Mutations in a minibinder against a bacterial methylated-DNA--[protein]-cysteine S-methyltransferase

The target was a bacterial methylated-DNA--[protein]-cysteine S-methyltransferase.

Target sequence: MAVIYRVTPFAVIKILLPSQDKKSLVTAVKAFGRHHTGFHNNAFKVKESIIDYFKGKPISLPWEWLETGGLTKLQKSVLVSTADIPYGGLRSYRDIAMAVGKPRAYRFVGTTLANNPFPIMIPCHRVIRSDGSFGRFGGGSDMKKKLIELEATHSLAL

Starting minibinder sequence: SNVESATVVFEHDGIRYALILLRIEVDGEILDFAILVRLGPDDEVPEYPDPEEDENGDFILER

Predicted structure:
Amino acid sequence: MAVIYRVTPFAVIKILLPSQDKKSLVTAVKAFGRHHTGFHNNAFKVKESIIDYFKGKPISLPWEWLETGGLTKLQKSVLVSTADIPYGGLRSYRDIAMAVGKPRAYRFVGTTLANNPFPIMIPCHRVIRSDGSFGRFGGGSDMKKKLIELEATHSLAL
Amino acid sequence: SNVESATVVFEHDGIRYALILLRIEVDGEILDFAILVRLGPDDEVPEYPDPEEDENGDFILER
């Protein structure tokens, strides 16, 4: 009898922000087979990086850890360009659309970033409208403001 | 800031995952995150029991 063995690399599948529903995910997890194995170095690094981010430390985790298989080429390009925005910096949706070679696609950029599976790690909160207003953010406008202000405060101290 | 967390390791279709429930207190505000990861075969695997559950079935977070 052949046994199919799945060997897949470590990946961050998604990050849920405080305002986002977690009960559906917890309920689903309770229905699956549990294991008393394994807390893991990469999982620890992700957890600690998010904790340290709220202490003013920029995220520095590999792009290769993000599970992007469900994203189109253009969506990935949007996330990659967004990841290039430095800590404490801001860009417009038009800046990102231009960076990915689709200068008129700023609404597509907005939708892609509003549905970003990896907030904090991919800093979609650093993308705002050209007039300085926030635009959409998957964690709500209060959280977007908090993240922008956190980075501004710690950038001045650095 | 205070940090509490719980980690649940589970399996779906022969692949191991972890759900990390993370509570961070920042400037007097409680921020609750969830992080879903897929565990690779090269991850360290010490024994790690399931977190306890409260009366409502919520996982109890620990320091």
């Amino acid at each position: 009898m052949a046994v199919i063995y799945r060997v897949t690399p470590f990946a961050v599948i998604k990050i849920l922000l405080p305002s986002q529903d977690k009960k559906s995910l917890v309920t689903a997890v309770k229905a699956f087979g549990r294991h008393h194995t394994g807390f893991h170095n990469n999982a620890f690094k992700v957890k600690e990086s998010i904790i340290d981010y709220f202490k003013g430390k920029p995220i520095s985790l590999p792009w290769e850890w993000l599970e992007t298989g469900g994203l189109t080429k253009l969506q990935k390009s949007v996330l990659v360009s967004t990841a290039d925005i430095p800590y404490g910096g801001l860009r417009s949706y038009r800046d990102i659309a231009m960076a990915v070679g689709k200068p008129r696609a700023y609404r597509f950029v907005g939708t892609t970033l509003a549905n970003n599976p990896f907030p904090i790690m991919i800093p979609c909160h650093r993308v705002i409208r050209s007039d300085g207003s926030f635009g959409r953010f998957g964690g709500g406008s209060d959280m977007k403001k908090k993240l922008i202000e956190l980075e501004a405060t710690h950038s001045l101290a650095l | 800031s205070n940090v509490e967390s719980a980690t649940v390791v589970f399996e779906h279709d022969g692949i191991r995952y972890a759900l990390i429930l993370l509570r961070i207190e920042v400037d007097g505000e409680i921020l609750d995150f969830a992080i879903l990861v897929r565990l690779g075969p090269d991850d360290e695997v010490p024994e790690y029991p399931d977190p306890e559950e409260d009366e409502n079935g919520d996982f109890i977070l620990e320091r």

All structures and outcomes below were computed predictions, and none was measured in an assay.

The starting design served as the first template, the running best against which mutants were compared. The first mutant combined p.Phe10Gln and p.Pro46Gln. Binder Phe10 had rested on target Val29 and Phe32, and binder Pro46 had shared a backbone hydrogen bond with target Gly38. Predicted binding was weaker. The Val29 contact and the Gly38 bond both disappeared, so either mutation could have been responsible.

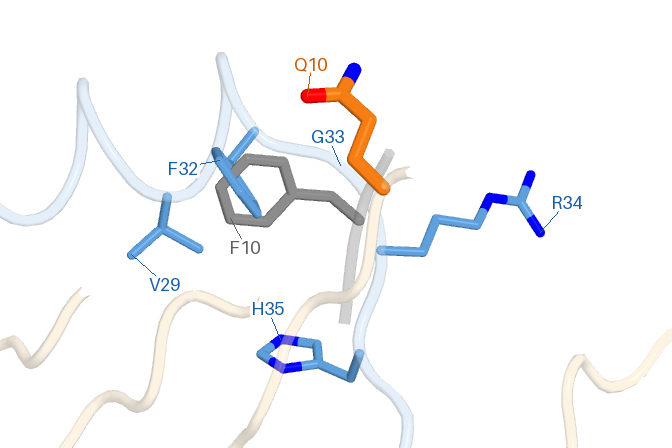
Binder p.Phe10Gln, with the old side chain gray, the new one orange, and target residues including Val29 and Phe32 blue. In every panel, a dashed line is a polar contact in that particular model; a bond that most other predictions lack is treated as absent in the text.

Next, p.Phe10Asp was paired with p.Ile20Val, which shortened a side chain lying against target Ala43 and Lys47. This mutant ranked worse. The aspartate kept only target Phe32 and the valine only Lys47, suggesting a cost from reduced packing or from placing a charge on a nonpolar patch.

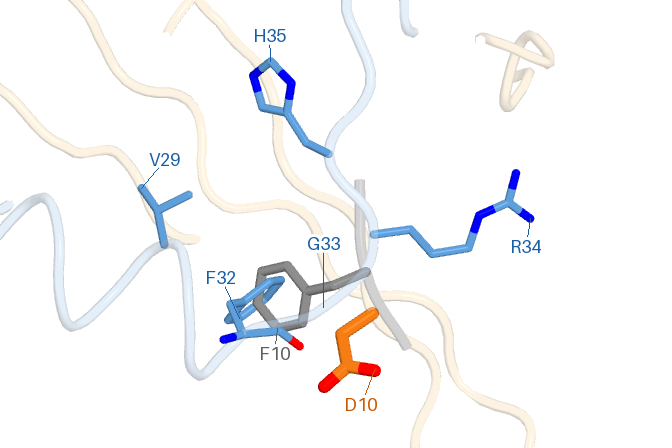
Binder p.Phe10Asp beside target Val29 and Phe32.

The mutations p.Val9Thr and p.Phe33Tyr altered a valine backbone-bonded to target His35 and a ring contacting target Leu17, Pro18 and Phe54. Predicted binding hardly changed. Threonine still bonded to His35 and tyrosine kept the ring's partners, consistent with their similar shapes.

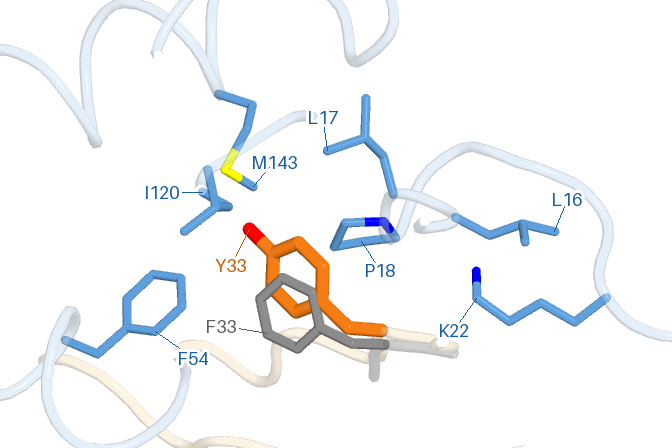
Binder p.Phe33Tyr among target Leu17, Pro18 and Phe54.

In p.Ile15Val with p.Glu44Asp, the isoleucine had leaned on target Arg6, while the glutamate had grazed target Gly38 and Phe39. The mutant ranked about the same. Valine only brushed target Thr8 and aspartate had no stable partner, so the original contacts appeared dispensable.

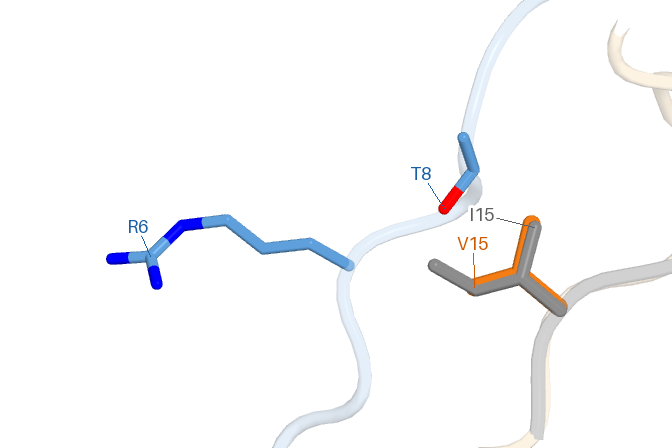
Binder p.Ile15Val near target Arg6 and Thr8.

The pair p.Phe10Ile and p.Ile15Thr replaced the ring on target Val29 and Phe32 and the side chain on target Arg6. It was expected neither to help nor to hurt. Threonine lost Arg6, but binder Ile10 held both of the ring's partners, suggesting that a nonpolar side chain sufficed there without being aromatic.

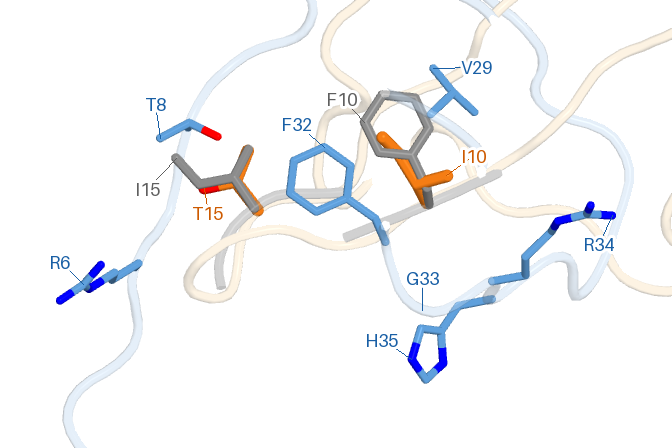
Binder p.Phe10Ile and p.Ile15Thr with target Arg6, Thr8, Val29 and Phe32.

Both residues replaced by p.Val45Ile and p.Pro46Glu had met target Gly38, through packing and a backbone bond respectively. Predicted binding stayed level. Isoleucine additionally reached target Phe39, and the backbone bond shifted to Phe39, apparently an even exchange.

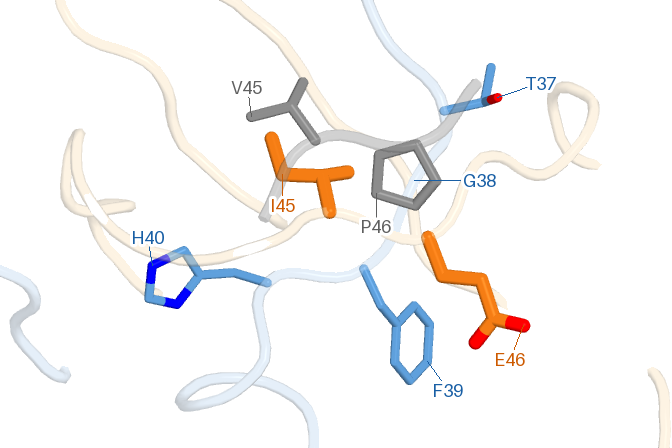
Binder p.Val45Ile and p.Pro46Glu along target Gly38 and Phe39.

Another mutant joined p.His12Leu, at a contact with target Phe32, to p.Glu44Asp, on the fringe of target Gly38 and Phe39. It ranked alongside the template. Leucine preserved the Phe32 contact and aspartate remained peripheral, which probably left little to change.

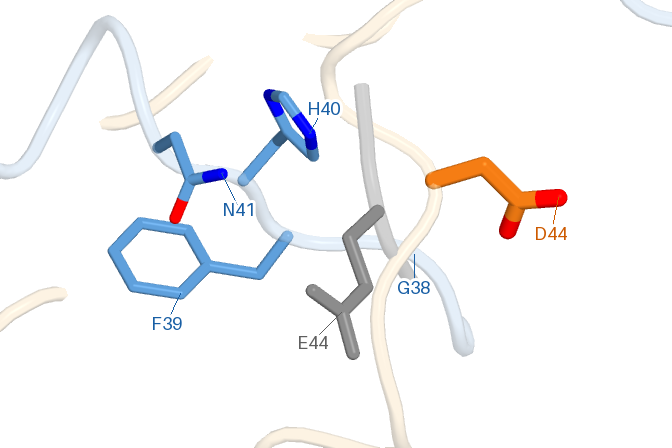
Binder p.Glu44Asp near target Gly38, Phe39 and His40.

The two binder residues on target Gly38 changed again in p.Val45Asp and p.Pro46Val. No clear effect on binding was predicted. Aspartate made only glancing contacts, while the valine backbone bonded to target Gly38 and Phe39. Backbone pairing may have mattered more here than packing by binder residue 45.

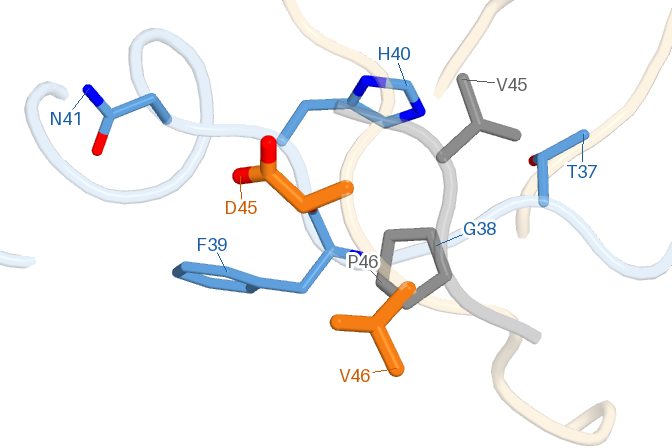
Binder p.Pro46Val and p.Val45Asp beside target Gly38, Phe39 and His40.

The mutations p.Val37Ile and p.Val45Ile enlarged one valine touching target Phe10 and Val12 and another touching target Gly38. The ranking was essentially unchanged. Binder Ile37 also reached target Ala43 and Val46, but binder Arg38 lost packing against target Thr8 and Ala11, and binder Ile45 slipped off Gly38, possibly cancelling the gain.

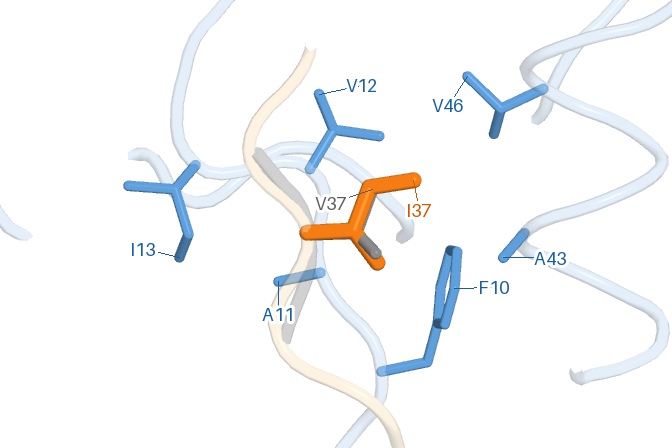
Binder p.Val37Ile among target Phe10, Val12, Ala43 and Val46.

In p.Val9Phe with p.Pro46Ile, the old residues had made backbone bonds to target His35 and Gly38, respectively. This mutant was predicted to bind more tightly and became the template. Binder Phe9 bonded to the backbone of target His36 and lay along His36 to His40, while binder Ile46 bonded to and rested against target Phe39. The larger nonpolar side chains probably added buried surface to the backbone pairing, although their effects were not separated.

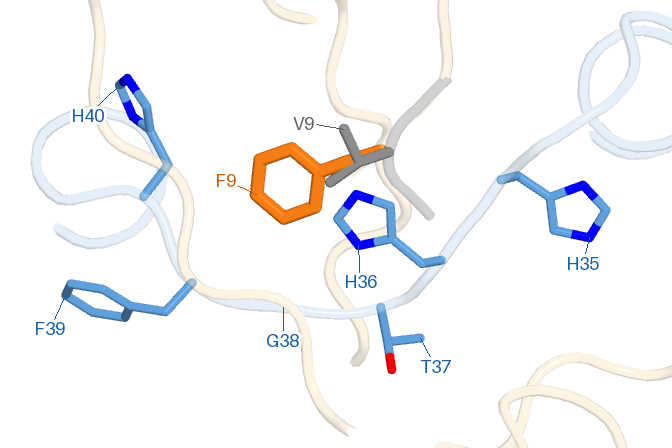
Binder p.Val9Phe along target His35 to His40.

On this template, p.Leu21Asp and p.Glu53Leu replaced a leucine skimming target Val26 and a glutamate hydrogen-bonded to target His35. Predicted binding was similar. Aspartate formed a salt bridge with target Lys22 and leucine settled on His35. Binder Asp32 lost its bond to Lys22, however, so interactions seemed to have been merely traded.

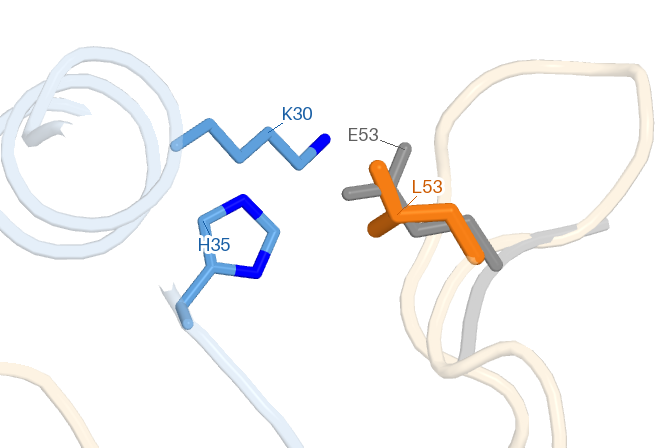
Binder p.Glu53Leu near target Lys30 and His35.

The pair p.Phe9Val and p.Ile46Glu removed the ring along target His36 to His40 and the isoleucine on target Phe39. It was predicted to impair binding. Valine touched only target His35 and His40, and glutamate offered just a backbone bond to target Gly38. Uncovering the middle of this segment was the likely cost.

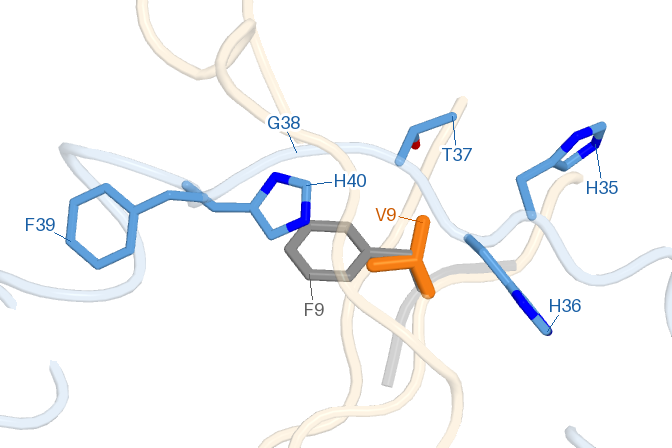
Binder p.Phe9Val beside target His35 to His40.

In p.Asp32Leu with p.Tyr48Thr, the aspartate backbone had bonded to target Lys22, and the tyrosine had paired with the backbone of target Thr37 while covering Thr37 to Phe39. The mutant was predicted to bind more weakly. Leucine kept the Lys22 bond and added packing, whereas threonine lost the ring's contacts and paired with target His36 instead. The shifted pairing or the lost negative charge might have contributed.

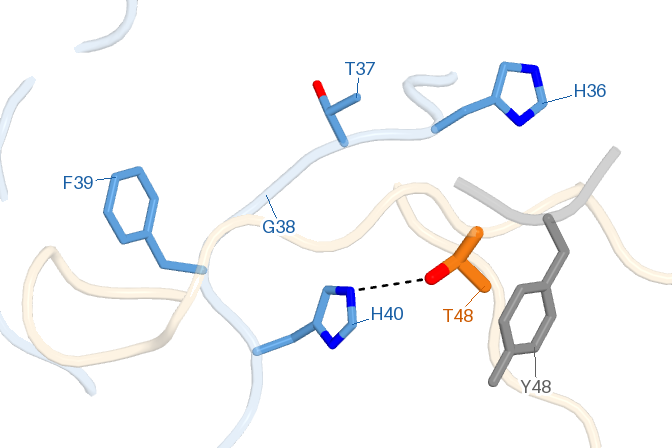
Binder p.Tyr48Thr near target His36 to His40.

The mutation p.Phe9Val, removing the ring from target His36 to His40, recurred with p.Ile15Thr, at a site that now lacked a stable partner. The combination ranked worse. Valine again reached only target His35 and His40, and threonine grazed target Arg6 and Thr8. Because p.Ile15Thr had been tolerated in an earlier pair, loss of the ring was the likelier cause.

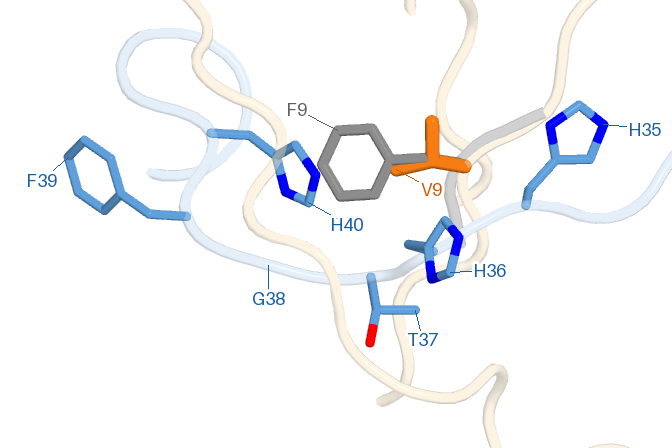
Binder p.Phe9Val with the target segment from His35 to His40.

Together, p.Phe10His and p.Phe33Ile replaced the ring on target Val29 and Phe32 and the ring on target Leu17, Pro18 and Phe54. They were expected to hurt binding. Histidine retained only Val29 and isoleucine only Phe54, so thinner nonpolar packing at either site could have explained the result.

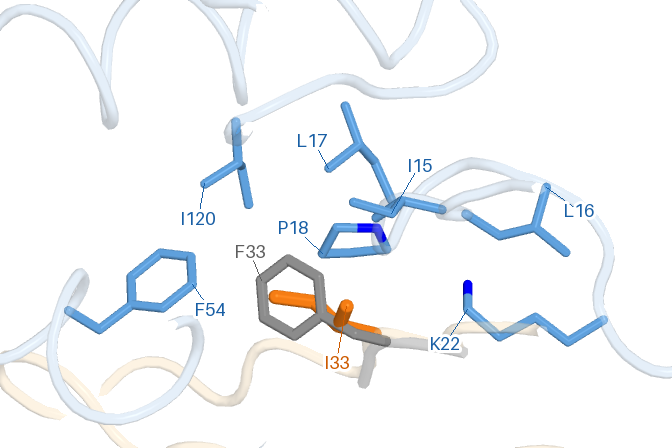
Binder p.Phe33Ile among target Leu17, Pro18 and Phe54.

The mutations p.Ala6Leu and p.Tyr48Gly changed an alanine with no lasting target contact and the tyrosine covering target Thr37 to Phe39. Predicted binding was stronger, and both were kept. Binder Leu6 packed against target Thr37, and binder Gly48 preserved the backbone bond to it. Binder Pro49 also bonded to Thr37, and binder Pro51 met target His35. Leucine may have replaced some lost packing while flexible glycine let the strand settle, but neither was tested alone.

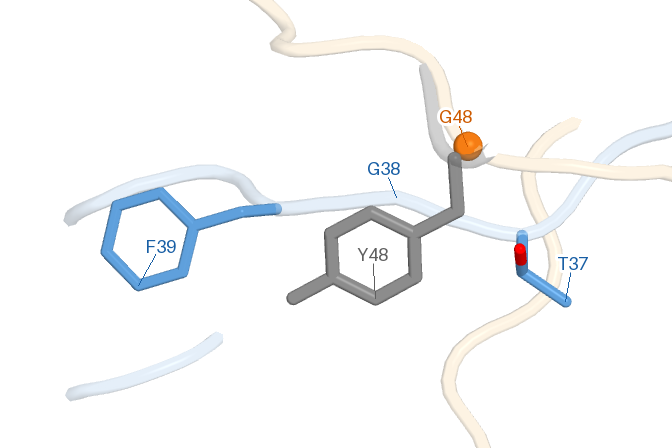
Binder p.Tyr48Gly beside target Thr37, Gly38 and Phe39.

The best design overall carried p.Ala6Leu, p.Val9Phe, p.Pro46Ile and p.Tyr48Gly. It ranked far better than the start, and its interface was predicted with confidence.

Final sequence: SNVESLTVFFEHDGIRYALILLRIEVDGEILDFAILVRLGPDDEVIEGPDPEEDENGDFILER

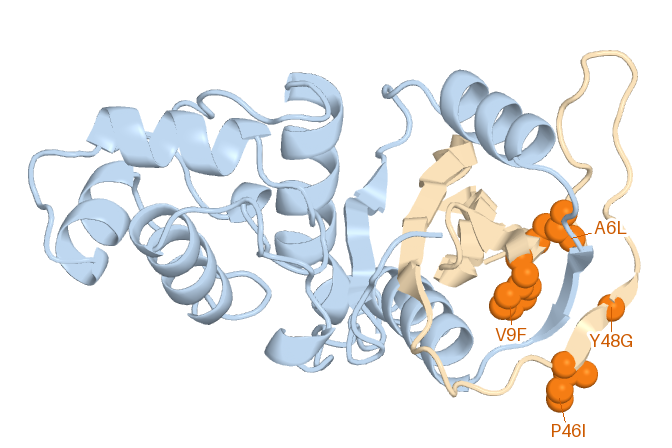
The final complex, with the target pale blue, the binder pale orange, and side chains that differ from the start as orange spheres.

The predictions favored a binder that paired its backbone with target His36 to Phe39 and covered that region with nonpolar side chains. Binder Phe9 had the best support and arrived with Ile46, while Leu6 and Gly48 were favored as a pair. Binder position 10 suited phenylalanine or isoleucine against target Val29 and Phe32, and position 33 suited phenylalanine or tyrosine against target Leu17, Pro18 and Phe54.

The modelled interface also rested on residues that were never mutated. Binder Leu22, Ile24, Val26 and Leu31 covered the nonpolar surface around target Ile51 and Phe54. Binder Ala34, Leu36 and Arg38 paired with the target strand from Ala11 to Leu16, and Arg38 formed a salt bridge with target Glu67.

The predictions disfavored mutants with valine restored at binder position 9, a polar or charged residue at 10, isoleucine at 33, or leucine at 32 combined with threonine at 48, although all of this evidence came from paired mutations. The substitutions tried at binder positions 15, 44 and 45 offered no predicted gain.